Nanobody substitutions against a bacterial Wzt C-terminal domain-containing protein

The surface this nanobody covers is a patch of beta strands bordered by an acidic loop, on a bacterial Wzt C-terminal domain-containing protein. Nothing here is measured: structures and outcomes alike come from a prediction model.

Target sequence: MDIQIAALCDAATDSHGKLNILGTFDTINAGQLPAVHPQCSIALRLVFNKMEEGHKELKLTFVDEDGKLVMPSIDIPVDVQVPDDTSFISRNFIINIQQLRFERAGHFGIDIALAGHHVGSIPLLVRHTAAAQPPQDA

Starting nanobody, numbered sequentially rather than by an antibody scheme: QVQLVESGGGLVRTGGSLRLSCAASGSISSIYVTKWYRQAPGLQREWIATITSFDLPYYASSVEGRFTGSRENEETVYLYLNNLEPEDTAVYYCEVYDPLTAETYWGQGTQVTVSS

The predicted pose of the binder on its target:
């Protein structure tokens, strides 16, 4: 199995098997903490070969730098069937997230597991943009 | 049930190197962040490194550039200790938080002794 695409983005759609991605990002700059990111998406495109046919579970786990969940884990059943006249099949996954809450700045990420094994990740950095520092008086 | 075992400690000369390992036992599908701490005699436990499944490792300033962490798999994490100094003498611990059970696990520790 290959991960062809794995990203956080502003939006994604699936148009007849074509994955459209708008505004990929890897950093959120927050002026205040806790912060709420109103909306974003996780976009995935996975490629399976014939040796990977069968029922699998895709698990997405979004954690902070202490390993605590940012949101509940997402478990997606996947049934992989590769037609006899092809050598592979591609699958798109779009997970829309609303009101994504961050209690603090730091290193975050989405762990991607297939059939209980880590296969990839999507890192996210949350920065606290400095509140106005005391102005240097003239 | 998760059990953590550190290994790889020992006696080494100044400037030497060691590889520590943190191995989890049992069925562990919920380990995403492993932290390394150390405790010298008479001192408080000090965070030194964080190793994740989703980002590059990061380190306390006291060890940055000398220590390197890596994740072998879902069960095992390594910490490479290079250019060791006598001040690095301590018991080294790994820590894991399991977000599914909300439980924190610690290993028993592995002794690192750096001689002059």
């Amino acid at each position: 199995m290959d991960i062809q695409i794995a990203a956080l983005c502003d939006a994604a759609t699936d148009s007849h098997g074509k994955l459209n991605i708008l505004g990929t990002f890897d950093t959120i700059n927050a002026g205040q903490l806790p912060a709420v990111h109103p909306q974003c998406s996780i976009a995935l495109r996975l490629v399976f070969n014939k040796m990977e046919e069968g029922h699998k579970e895709l698990k997405l786990t979004f954690v902070d730098e202490d390993g605590k969940l940012v949101m509940p884990s997402i478990d997606i059943p996947v049934d992989v069937q590769v037609p006899d006249d092809t050598s592979f099949i591609s699958r798109n996954f779009i997970i829309n997230i609303q009101q994504l809450r961050f209690e603090r700045a730091g290193h975050f990420g989405i762990d991607i597991a297939l059939a209980g094994h880590h296969v990839g990740s999507i890192p996210l950095l949350v920065r606290h943009t400095a509140a106005a520092q005391p102005p240097q008086d003239a | 049930q998760v059990q953590l075992v550190e290994s790889g400690g020992g006696l080494v000369r100044t400037g030497g190197s060691l590889r520590l390992s943190c191995a989890a036992s049992g069925s562990i599908s919920s380990i995403y962040v492993t932290k390394w701490y150390r405790q010298a005699p008479g001192l408080q436990r000090e965070w030194i490194a964080t190793i994740t499944s989703f980002d590059l490792p990061y380190y306390a300033s006291s060890v940055e550039g000398r220590f390197t962490g890596s994740r072998e798999n879902e069960e095992t994490v390594y910490l490479y200790l290079n250019n060791l100094e006598p001040e690095d003498t301590a018991v080294y611990y790994c820590e894991v938080y399991d977000p599914l059970t909300a439980e924190t696990y610690w290993g028993q520790g592995t002794q690192v002794t750096v001689s002059s």

The target's strands present T61, V63, H107, F108, G109 and D111, and the loop runs from E65 to L69. In the starting design, the first running best, binder F54 lies on the strands, S53 hydrogen bonds to target D111, and K35 forms a salt bridge with target D66. All substitutions are in the binder.

The first variant carries S53->D, F54->Y and P99->K, and predicted binding is greatly reduced. The model cannot place it reliably, so only the old contacts are known: S53 with target D111, F54 with V63, F108 and G109, and P99 with L69. An aspartate facing D111 would plausibly replace a hydrogen bond with repulsion.

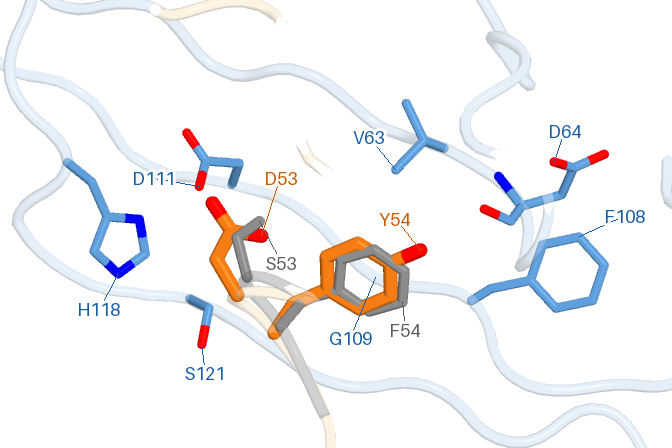
F54->Y and S53->D laid onto the earlier pose, with old side chains gray, new ones orange, and target residues including V63, F108, G109 and D111 blue. Throughout, dashed lines are the polar contacts of just the one model drawn; the description keeps to bonds found in a majority of the models.

With S53->G, D55->G and P99->G, the design comes out far behind in the prediction and has no dependable pose. Glycine removes the side chains that bond to target D111 and H107 and rest against P123 and L69. It may also loosen CDR2 and CDR3.

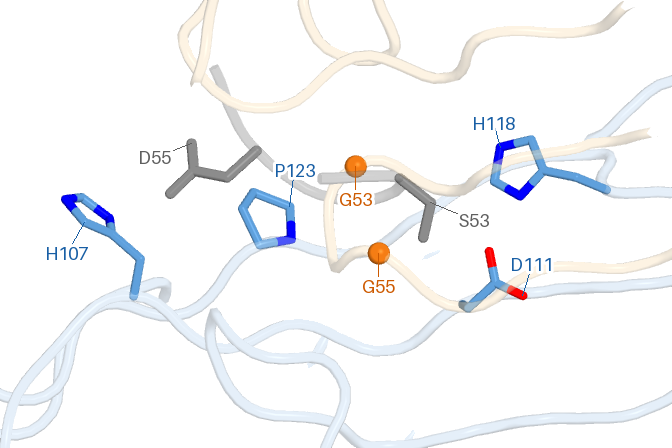
S53->G and D55->G beside target H107, D111, H118 and P123.

Combining V33->H, Y58->H and Y97->D is expected to hurt badly. The original residues line the target loop: V33 against E65 to G67, Y58 bonded to E65, and Y97 against G67 and K68. The new placement is uncertain, but a bulkier residue at 33 and an added acid may suit this acidic loop poorly.

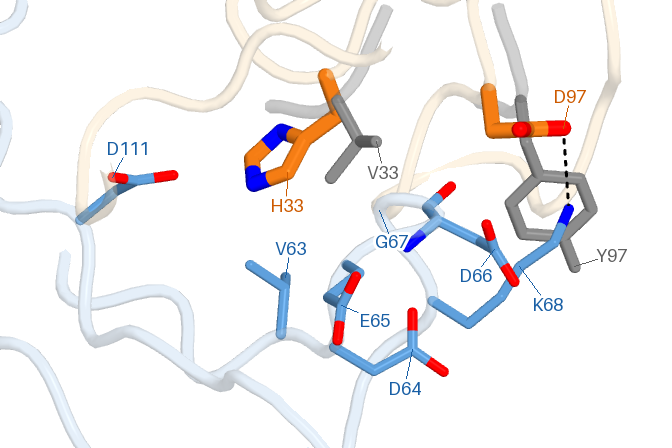
V33->H and Y97->D with target V63 through K68 and D111.

For P57->T, A102->E and T104->S, predicted affinity decreases steeply. None of the original residues touches the target consistently, and the variant has no reliable pose, so contacts do not explain the loss.

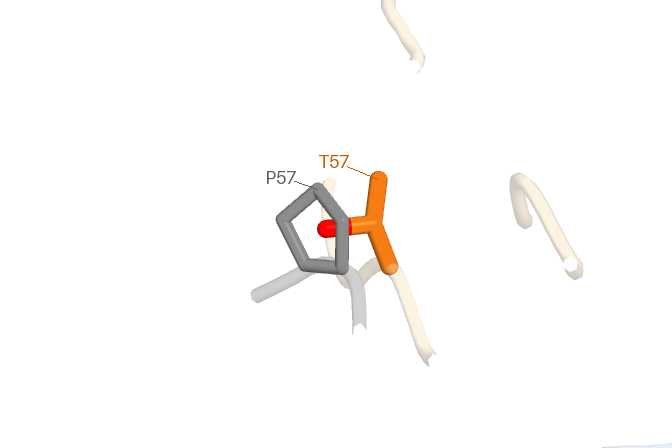
P57->T, with no target residue near enough to draw.

A variant with V33->I, S53->G and P99->G is much less likely to bind, by the model, which finds no convincing placement. Isoleucine adds bulk where valine meets the target loop, while the glycines give up the hydroxyl that bonds to target D111 and the ring that touches L69. Any of these could contribute.

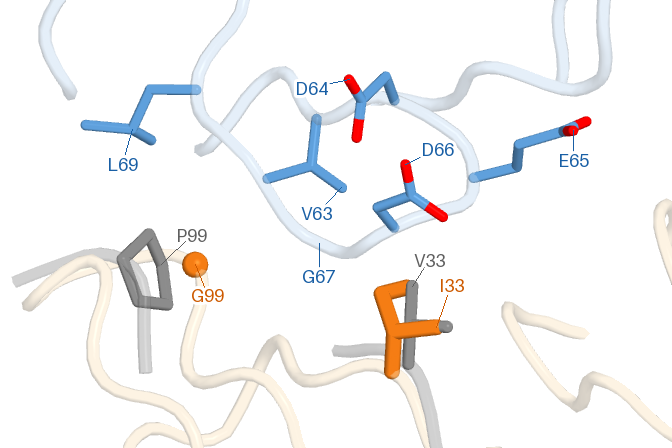
V33->I and P99->G laid onto the earlier pose, near target V63 through G67 and L69.

S53->G, D55->N and Y97->F together leave predicted binding sharply reduced. No trustworthy pose emerges. Asparagine could in principle still bond to target H107, and phenylalanine still cover G67, so the missing hydroxyl opposite D111 is a reasonable suspect, though it is not isolated.

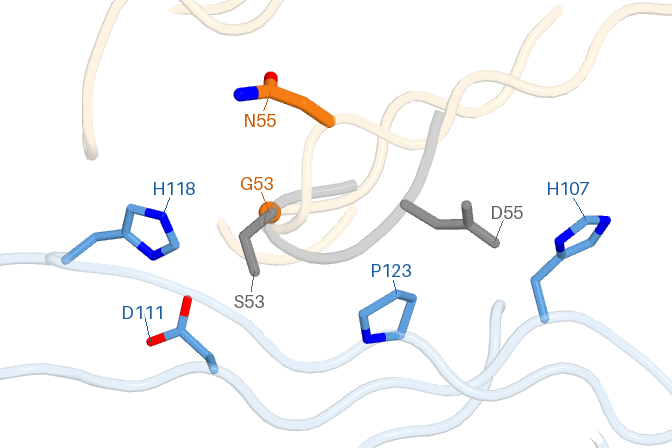
S53->G and D55->N laid onto the earlier pose, with target H107, D111, H118 and P123.

Next come S53->A, D55->N and P57->V, which fall far behind in the prediction, with the pose unresolved. P57 has no stable target contact, whereas S53 and D55 bond to target D111 and H107. Alanine removes the hydroxyl without adding glycine's flexibility, which hints that the hydrogen bond itself matters, although D55->N is again present.

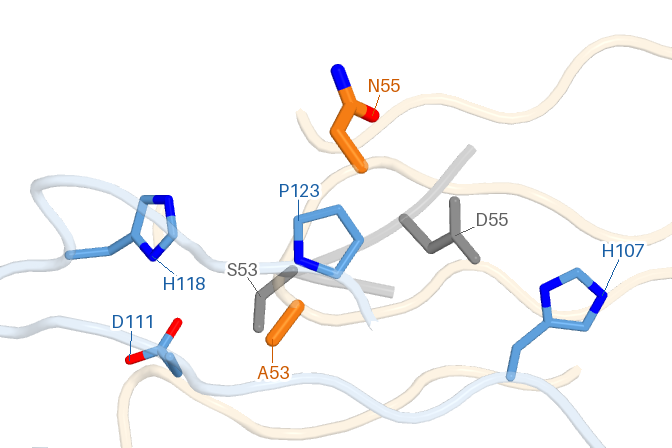
D55->N and S53->A superimposed on the earlier pose, near target H107, D111, H118 and P123.

On substituting T50->D, F54->R and D55->Q, predicted affinity drops a long way. Binder T50 only grazes target E65, and an acid there could repel it. Arginine puts a charge where the phenyl ring covers target V63, F108 and G109, and glutamine lengthens the partner of H107. Without a reliable pose, these remain possible causes only.

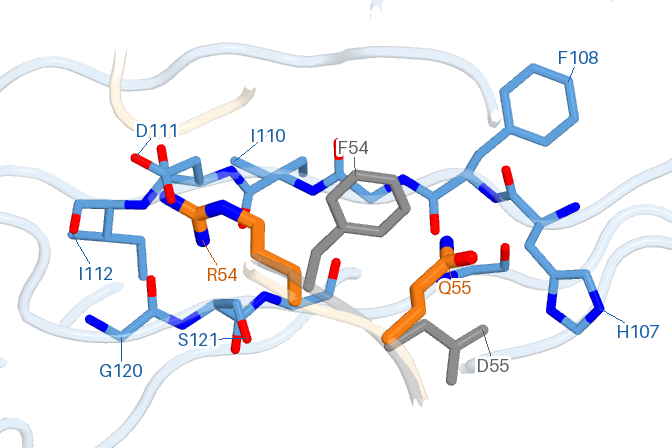
F54->R and D55->Q laid onto the earlier pose, with target residues including H107 through I112.

The set S53->W, Y58->F and Y97->R is expected to hurt severely, and the model cannot settle on a placement. Tryptophan is probably too large for the serine's place beside target D111. Phenylalanine at 58 cannot hydrogen bond to target E65, and arginine at 97 would bring a like charge toward target K68.

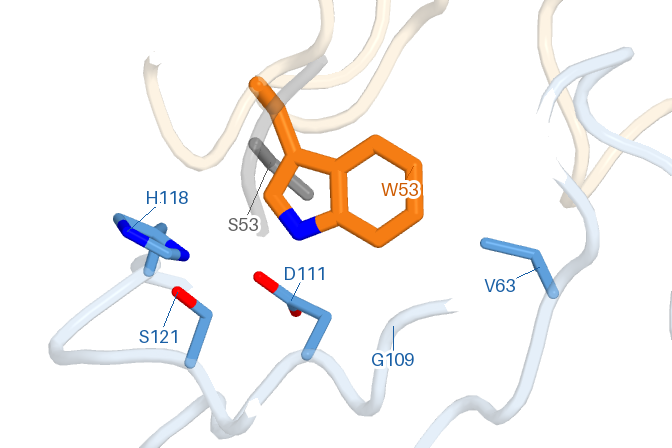
S53->W among target V63, G109, D111, H118 and S121.

With I31->A, L56->F and Y58->K, predicted binding is improved, and this becomes the running best. Neither I31 nor L56 has a lasting contact, but A31 now sits against target T61 and D111, and F56 against H107 and P123. K58 trades the tyrosine's hydrogen bond to target E65 for a salt bridge, a natural match for the acidic loop. The pose shifts as well: binder S30 bonds to D111 and touches H118, and F54 reaches H107, while binder Y32 lets go of T61 and V63. The small alanine may allow a closer approach, but the credit belongs to the three together.

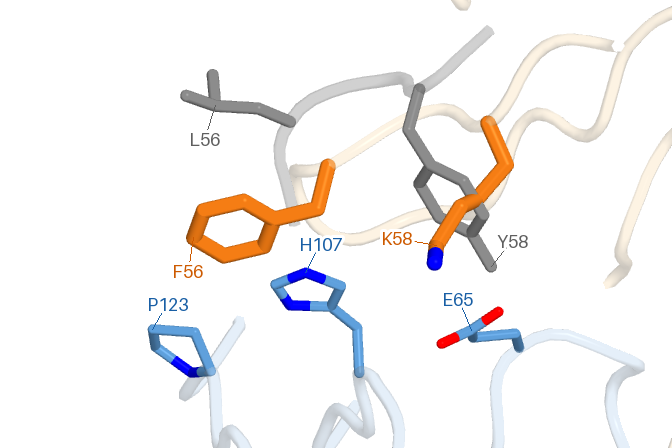
Y58->K and L56->F with target E65, H107 and P123.

On that new background, K35->L, F54->Y and F56->I come out far behind in the prediction. The nanobody docks differently. L35 touches target H118 instead of bridging to D66, and I56 loses the hold on H107 and P123. Y54 keeps target V63 but leaves H107 to G109 for T61 and a hydrogen bond with D111. Losing a charge pair and an aromatic contact together probably undermines the earlier orientation.

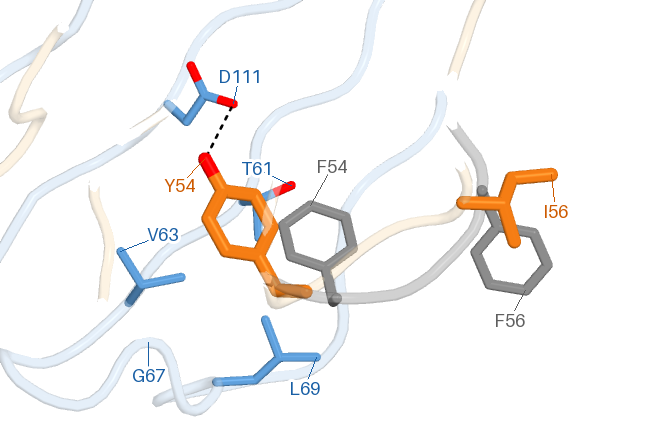
F54->Y and F56->I, with the old binder laid onto the new pose, near target T61, V63, G67, L69 and D111.

K58->Y, Y97->N and P99->W make binding much less likely, by the model, and leave the pose uncertain. Restoring tyrosine forfeits the salt bridge to target E65. In the running best, Y97 lies on target G67 and P99 on V63 and G67, a close fit that may accept neither a small amide nor a bulky indole.

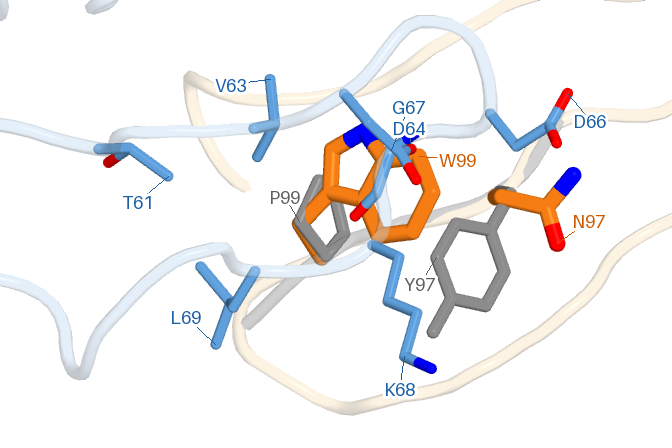
P99->W and Y97->N laid onto the earlier pose, with target residues including V63, G67, K68 and L69.

For A31->H, S53->K and Y97->Q, predicted affinity decreases heavily, with no credible pose. Lysine might seem a good partner for target D111, but binder A31 and S53 already sit against it, and larger side chains likely crowd the spot. Glutamine also removes the ring over target G67.

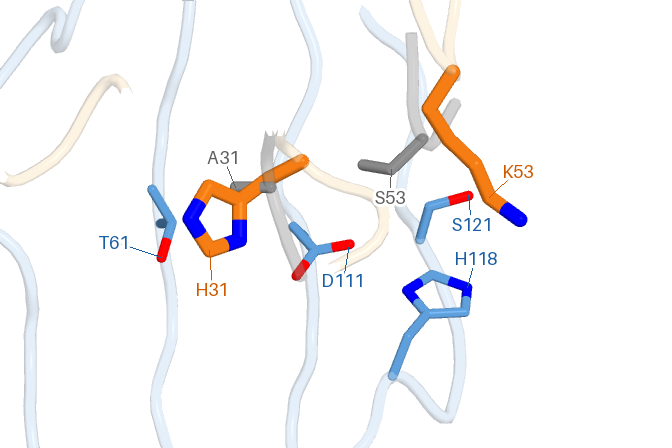
S53->K and A31->H beside target T61, D111, H118 and S121.

The variant bearing A31->P, F54->L and L100->F comes out behind in the prediction, though less drastically. P31 keeps alanine's contacts, and F100 touches target T61 and L69 as well as K59. L54 retains target V63 and G109 but loses H107 and F108. Elsewhere, binder S30 gains a backbone hydrogen bond to G116, F56 reaches E65 and K58 pairs with D66, while binder V33 and K35 lose D66 and framework E74 loses its bond to H117. The gains apparently do not offset the smaller side chain at 54 and the other losses.

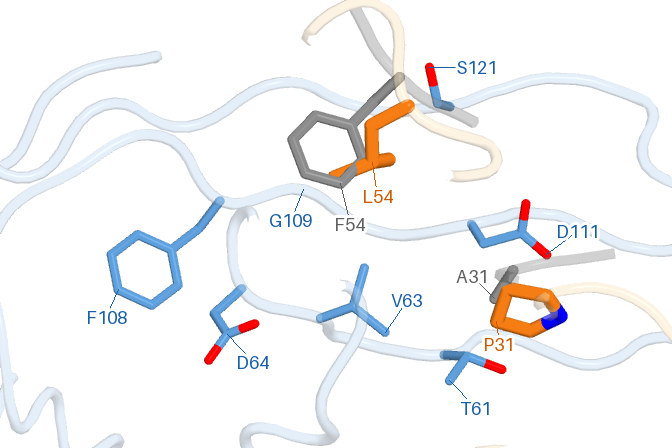
F54->L and A31->P with target residues including T61, V63, F108, G109 and D111.

With P57->T, Y97->F and A102->E, predicted affinity increases, and all three are kept. F97 lies on target G67 as the tyrosine does, positions 57 and 102 still make no consistent contact, and binder F56 gains contact with target E65. That explains little of the improvement. Each substitution also appears in an earlier variant that falls far behind, so those losses probably reflect the accompanying substitutions or the different background.

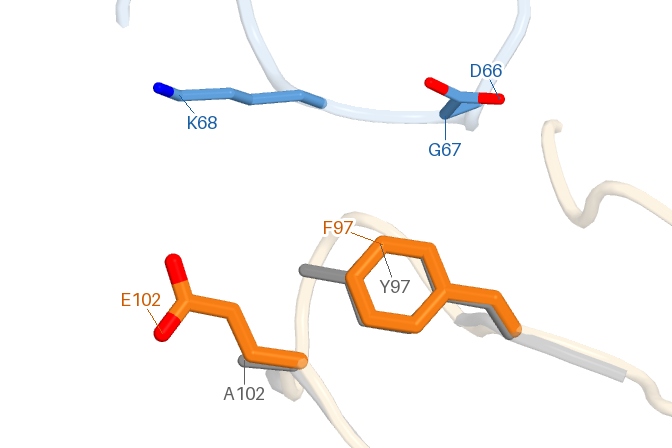
Y97->F and A102->E with target D66, G67 and K68.

The best design overall thus carries I31->A, L56->F, P57->T, Y58->K, Y97->F and A102->E, and comes out far ahead of the start in the prediction, with a confidently modelled interface.

Final sequence: QVQLVESGGGLVRTGGSLRLSCAASGSISSAYVTKWYRQAPGLQREWIATITSFDFTKYASSVEGRFTGSRENEETVYLYLNNLEPEDTAVYYCEVFDPLTEETYWGQGTQVTVSS

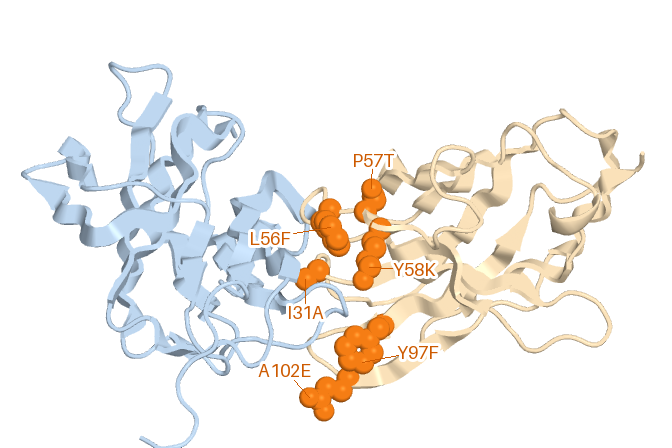
The final complex, with the target pale blue, the binder pale orange and side chains that differ from the start as orange spheres.

Because substitutions always come in groups, preferences at single positions are inferences. On the target's strands, the predictions favor aromatic rings: binder F54 over V63 and H107 to G109, and F56 beside H107. Around target D111 they favor small residues, with S30 and S53 donating hydrogen bonds and A31 fitting close. For the acidic loop they favor lysines, K35 for target D66 and K58 for E65, while nonpolar V33, F97, P99 and L100 cover the stretch around target G67 and L69. Framework E74 adds hydrogen bonds to target H117 and H118. The predictions argue against replacing binder S53, F54 or P99, putting bulk or charge at position 53, and giving up either lysine's salt bridge.